Mutations in a nanobody designed against a GFA family protein

The target was a GFA family protein from an unclassified Ruegeria: MRGHCLCGKVAYEVSPPVLSCVSCHCDSCRRQCAAPMTTYFGVRDGQWRWTGEEPKRFNSSPGVERSFCPHCGTPISFRSTKMSDVLHLYVATLESPEALQPTLHVSHEEKLEWLKLGDDLPTCIGPDYTKVQPLPKA

The starting nanobody, numbered sequentially along its chain, was: QVQLVQSGGGLVQAGGSLRLSCAASVRFDRILYMGWYRQAPGKQRELVADITINGSTYYADSGKGRFTISRDNAKNTVYLQMNRLKPEDTAVYYCHALAYLGDWEEAWGQGTQVTVSS

Here is the predicted structure of the unmutated complex.
Amino acid sequence: MRGHCLCGKVAYEVSPPVLSCVSCHCDSCRRQCAAPMTTYFGVRDGQWRWTGEEPKRFNSSPGVERSFCPHCGTPISFRSTKMSDVLHLYVATLESPEALQPTLHVSHEEKLEWLKLGDDLPTCIGPDYTKVQPLPKA
Amino acid sequence: QVQLVQSGGGLVQAGGSLRLSCAASVRFDRILYMGWYRQAPGKQRELVADITINGSTYYADSGKGRFTISRDNAKNTVYLQMNRLKPEDTAVYYCHALAYLGDWEEAWGQGTQVTVSS
């Protein structure tokens, strides 16, 4: 899978499968993306590489580094020291963003009330990616 | 805190097999993924294989087709079956897990030596 920023200068390649794909409602993700929510996926540091320019980085909070294209401003990624070998990339930057579907809404307690969603995905408090539904009902 | 206890490893001739085990102190429904990294002398640590909470597996190219990762949910244990071992598989193998216990926590096992003689 390949992705890039709006102007194309920051680009990457990812080797599937991804660890996770979630829609996040947290304040930090909303602010970085200037959006009411955003969807991202996680990959291990063996599964990705930059194929274009590397993005510019900044520390958004203790233990969290975010990145963006310095030419066009596109948000690209974030990393937490609590998940030190995982890079999260925004699904909207994929060349084929429909190739990944979120399985979970995280930080749902921070969801904007006026945002109405029509999916039946599970929700959780905070960034608990373990709340996926792995089995059919019995 | 998550604790990982490794077992297995040792010395084997090329073409042989080994099985590594790693037991976690928490249930797998708290673990996003668990698996192995390895580090050979003079090289950077590299991902070998892991298995996710939903059962998806990943294999690095170096072991694809020869290595199999599996888990036993009742024992909170993952296994790495390594077949047709080569001298270049010689490394210290580290179990690694990422768990959510009110916040994200990663854990590493103590490491086990795998030595493949020609």

However plausible, the structures and binding effects described here were computed, not measured.

The first mutant changed threonine 52 to serine and tryptophan 104 to phenylalanine; relative to the starting design, predicted binding deteriorated sharply. The binder's Thr52, in CDR2, had only grazed the target. Trp104, in CDR3, had lain against the target's Lys82, Met83 and Pro127 to Thr130 loop, hydrogen bonding to the Pro127 backbone. Phenylalanine is smaller and cannot donate that bond, a possible cause, although no reliable structure emerged. The starting sequence remained the working design.

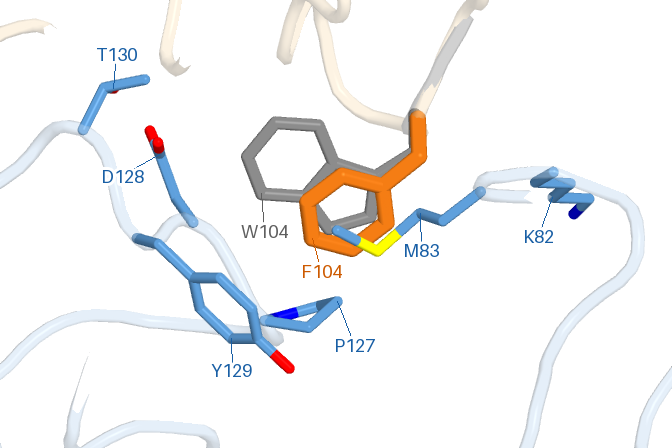
Tryptophan 104 to phenylalanine is overlaid on the earlier pose, with the old side chain gray, the new one orange and target residues, including Met83 and Pro127, blue. Each close-up shows one of several predicted models, with close polar atoms joined by dashes; only those that persist from model to model count as bonds in the text.

Tyrosine 100 to threonine with glutamate 106 to valine appeared highly detrimental to predicted binding. In CDR3, Tyr100 had rested on the target's Pro127 and Asp128, while Glu106 had hydrogen bonded to its Ser84. The mutant could not be placed with confidence, but its short, branched side chains presumably preserved neither interaction.

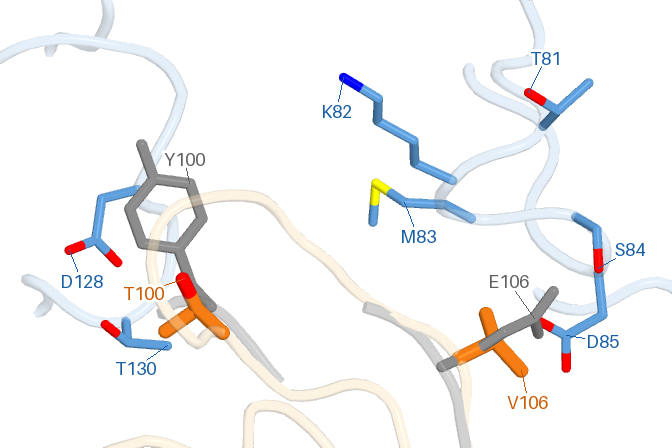
Tyrosine 100 to threonine and glutamate 106 to valine are overlaid on the earlier pose near target Ser84 and Asp128.

For aspartate 103 to glutamate with tryptophan 104 to tyrosine, the computed outcome was strongly negative for binding. The binder's Asp103 had formed a salt bridge with the target's Lys82, which the neighbouring tryptophan also touched. No dependable model resulted. Charge and aromatic character were both conserved, suggesting that exact reach or shape mattered at one or both positions.

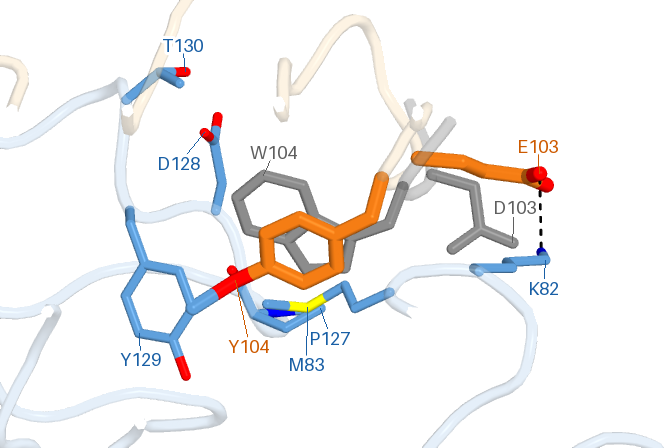
Aspartate 103 to glutamate and tryptophan 104 to tyrosine are shown with target Lys82, Met83 and Pro127.

Following aspartate 50 to lysine and tyrosine 100 to asparagine, the complex was predicted to be far less stable. Asp50, in CDR2, had made a salt bridge with the target's Arg44. Lysine would set like charges together, while asparagine would remove the ring from the target's Pro127. Either could have been responsible, and the mutant's binding geometry remained uncertain.

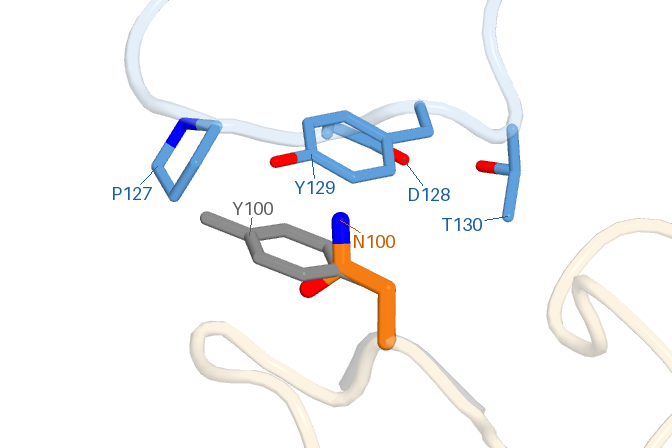
Tyrosine 100 to asparagine is overlaid on the earlier pose beside target Pro127 to Thr130.

With aspartate 103 to glycine and glutamate 106 to tyrosine, the prediction was weakened binding. The new tyrosine lay against the target's Met83 and Asp85, hydrogen bonding to Asp85 and the backbone there and at Ser84. Glycine, however, made no lasting contact, and the salt bridge to the target's Lys82 disappeared. The added bonds apparently did not repay what the two acidic residues had provided.

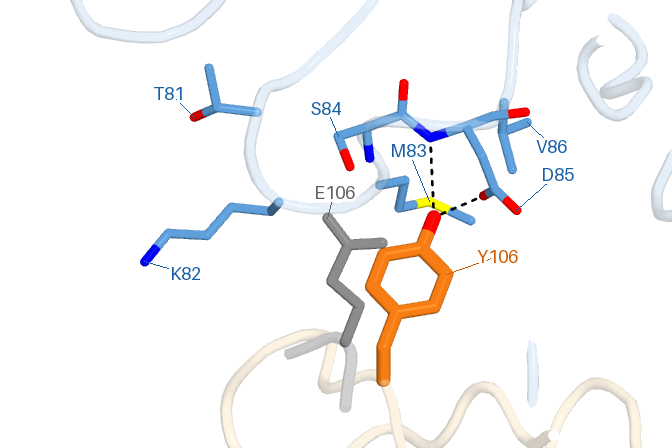
Glutamate 106 to tyrosine is shown with target Met83, Ser84 and Asp85.

Relative to the working design, the mutant with phenylalanine 28 to leucine and leucine 32 to phenylalanine was expected to bind better. In CDR1, Leu32 had touched the target's Tyr129; phenylalanine kept that contact and also reached Leu19 and Ser20 on a target strand. Position 28 had no persistent contact before or after, so the larger ring at 32 was the likelier, though unproven, cause. Elsewhere, binder Tyr58 gained contact with target Arg44, and binder Trp104 left target Asp128. Both mutations entered the working design.

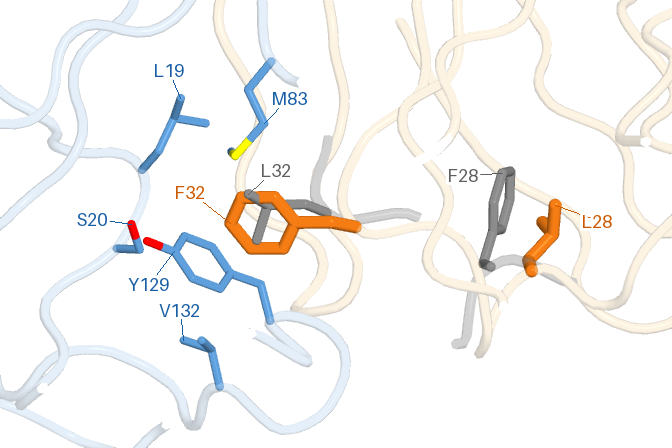
Phenylalanine 28 to leucine and leucine 32 to phenylalanine are shown with target Leu19, Ser20 and Tyr129.

The next mutant changed aspartate 50 to tryptophan and glutamate 106 to threonine; against the new working design, predicted binding deteriorated. Tryptophan spread over the target's Pro17, Val18, Leu19, Arg44 and Gln47, hydrogen bonding to the last, and the binder's Tyr37 and His96 gained hydrogen bonds to target Arg44. Yet the salt bridge to that arginine was gone, as were the glutamate's bonds to target Ser84. Broader contact seemed a poor substitute for these polar pairings.

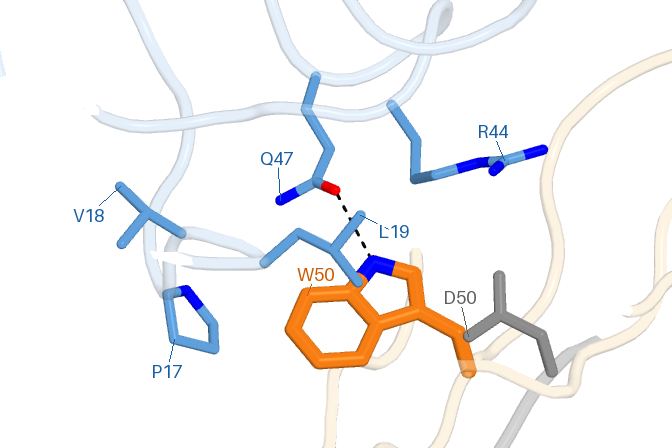
Aspartate 50 to tryptophan is shown with target Pro17, Leu19, Arg44 and Gln47.

Histidine 96 to asparagine with glutamate 106 to histidine appeared detrimental to modelled binding. His96, at the base of CDR3, had only brushed the target's Asp85, whereas asparagine hydrogen bonded to its Arg44. Histidine at 106 replaced a like-charge approach to target Asp85 with a hydrogen bond, but gave up the contacts with target Lys82 and Ser84. Those contacts may have been worth more than relief from the repulsion.

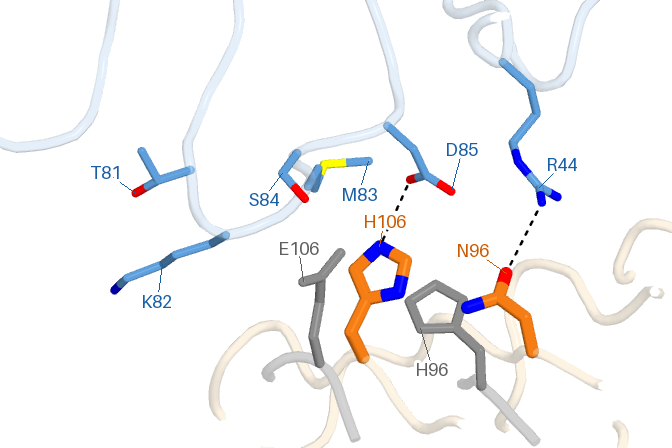
Histidine 96 to asparagine and glutamate 106 to histidine are shown with target Arg44, Ser84 and Asp85.

For threonine 52 to isoleucine with isoleucine 53 to leucine, the computed effect on binding was severely negative. In CDR2, Thr52 had sat at the fringe of the target's Leu19 and Arg44, and Ile53 had leaned on its Thr130. No trustworthy complex was obtained, and these modest contacts did not explain so large a loss.

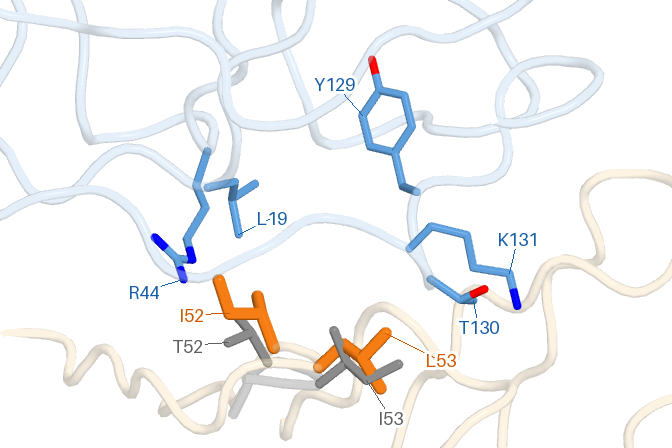
Threonine 52 to isoleucine and isoleucine 53 to leucine are overlaid on the earlier pose near target Leu19, Arg44 and Thr130.

After tyrosine 33 to glycine and leucine 98 to isoleucine, the modelled complex was much less stable. Tyr33, in CDR1, had covered the target's Leu19 and Val86 and hydrogen bonded to its Asp85; Leu98, in CDR3, had met its Met83. The new arrangement was unresolved, but glycine would leave a hydrophobic patch uncovered, and isoleucine, branching nearer the backbone, might fit the methionine poorly.

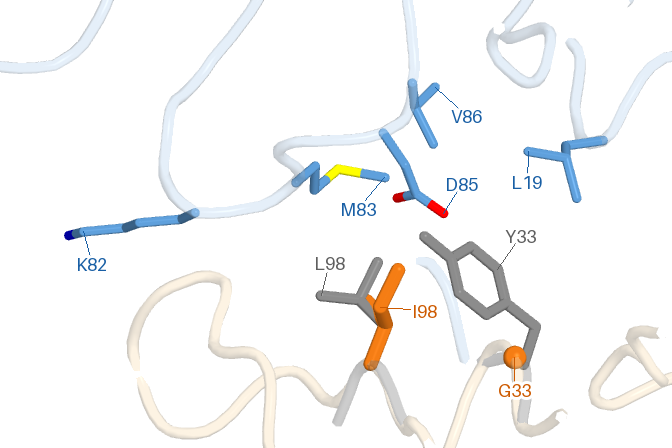
Tyrosine 33 to glycine and leucine 98 to isoleucine are overlaid on the earlier pose near target Leu19, Met83 and Val86.

With aspartate 50 to glutamine and tyrosine 100 to phenylalanine, the prediction was greatly weakened binding. Neutral glutamine could not maintain the salt bridge to the target's Arg44, while phenylalanine removed the hydroxyl from the ring that had met its Pro127 and Asp128. Neither loss could be singled out, and the mutant had no convincing placement.

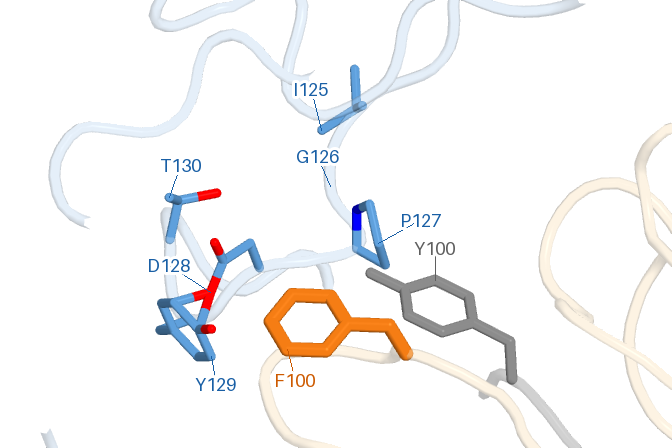
Tyrosine 100 to phenylalanine is shown with target Pro127, Asp128 and Tyr129.

Compared with the working design, the mutant with tyrosine 33 to leucine and threonine 52 to valine was predicted to bind better. Leucine retained the contact with the target's Leu19 but not those with its Val86 and Asp85. Valine, like threonine, only skirted the target's Leu19 and Arg44, and binder Glu106 lost its bond to the backbone of target Ser84. The contacts thus did not explain the gain, though compact nonpolar groups may have suited the surface around target Leu19. Both mutations were carried forward.

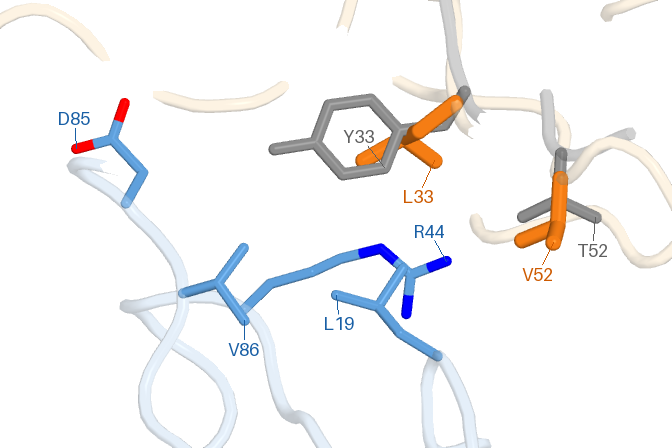
Tyrosine 33 to leucine and threonine 52 to valine are shown with target Leu19, Arg44, Asp85 and Val86.

Another mutant changed arginine 30 to lysine and phenylalanine 32 to leucine; relative to the updated working design, predicted binding persisted about unchanged. Both CDR1 positions lost their backbone hydrogen bonds to the target's Tyr129, although leucine still touched that residue. Lysine left the target's Thr130 and sat near its like-charged Lys131. Among other shifts, binder Glu106 regained its bond to the backbone of target Ser84, perhaps compensating. Neither mutation was kept.

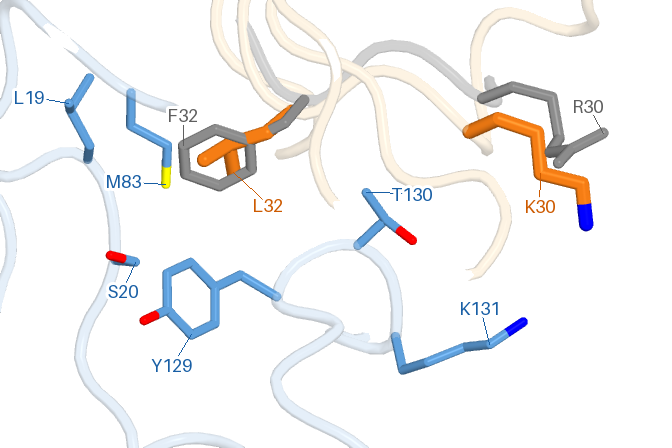
Arginine 30 to lysine and phenylalanine 32 to leucine are shown with target Tyr129, Thr130 and Lys131.

Leucine 33 to phenylalanine with leucine 98 to glutamine appeared very detrimental to computed binding. The two leucines had contacted the target's Leu19 and Met83, respectively, and no reliable structure showed their replacements. Because an aromatic residue had earlier been accommodated at 33, a polar amide facing methionine was the more plausible problem.

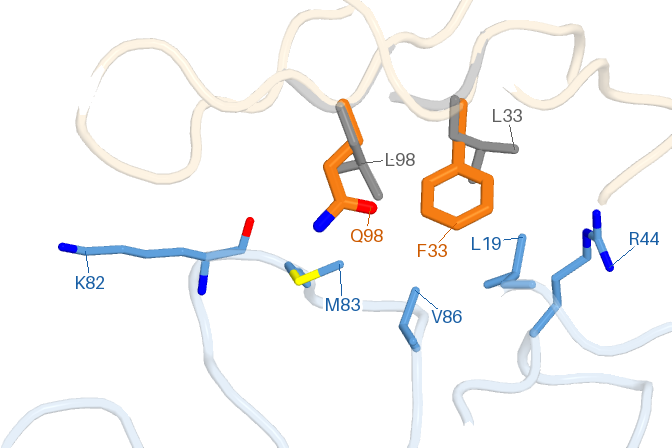
Leucine 33 to phenylalanine and leucine 98 to glutamine are overlaid on the earlier pose near target Leu19 and Met83.

For phenylalanine 32 to leucine with tyrosine 100 to phenylalanine, the computed outcome was negative for binding. Both positions lost backbone hydrogen bonds to the target's Tyr129, and the ring at 100 withdrew from that residue while staying on the target's Pro127 and Asp128. The binder's Arg30, Tyr58 and Trp104 also lost contacts. Leucine at 32 had been tolerated alongside lysine at 30, which pointed to position 100 without isolating it.

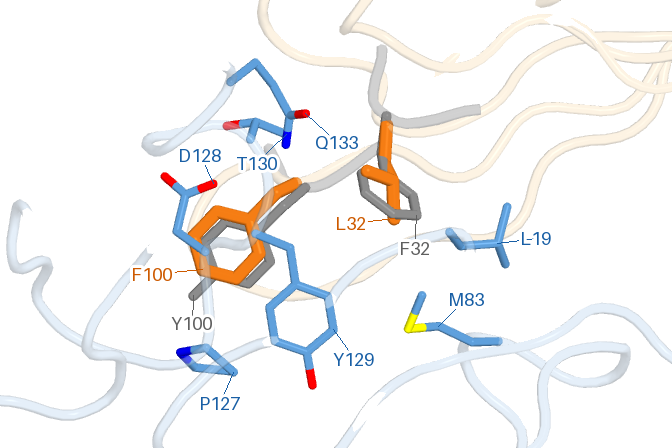
Phenylalanine 32 to leucine and tyrosine 100 to phenylalanine are shown with target Pro127, Asp128 and Tyr129.

The best design combined phenylalanine 28 to leucine, leucine 32 to phenylalanine, tyrosine 33 to leucine and threonine 52 to valine. It had a confidently modelled interface and was predicted to bind far better than the start: QVQLVQSGGGLVQAGGSLRLSCAASVRLDRIFLMGWYRQAPGKQRELVADIVINGSTYYADSGKGRFTISRDNAKNTVYLQMNRLKPEDTAVYYCHALAYLGDWEEAWGQGTQVTVSS

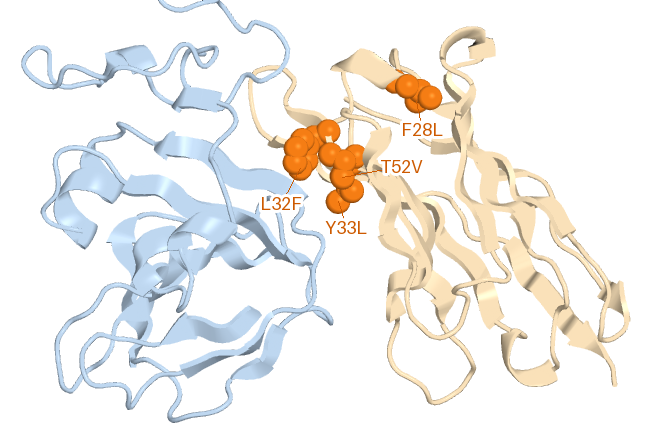
The final complex is shown with the target pale blue, the binder pale orange and the side chains that differ from the start as orange spheres.

Overall, the predictions favored a binder that surrounded the target's Tyr129 with aromatic side chains, namely Phe32, Tyr100 and Trp104, supported by Ile53 and the backbone of Arg30. They favored leucines at 33 and 98 against the target's hydrophobic Leu19 and Met83, with a compact valine at 52. They also favored three acidic residues: Asp50 for the target's Arg44, Asp103 for its Lys82 and Glu106 for its Ser84. The binder's Leu47 and Tyr58 flanked target Arg44, and its Tyr37 and Arg45 engaged target Asp85, although these positions were never varied.

Because mutations always came in pairs, individual preferences remained inferences. Within that limit, the predictions argued against removing those acidic groups, even in exchange for additional contacts, against glycine at 33 or a polar residue at 98, and against replacing Tyr100 or Trp104, even with another aromatic residue.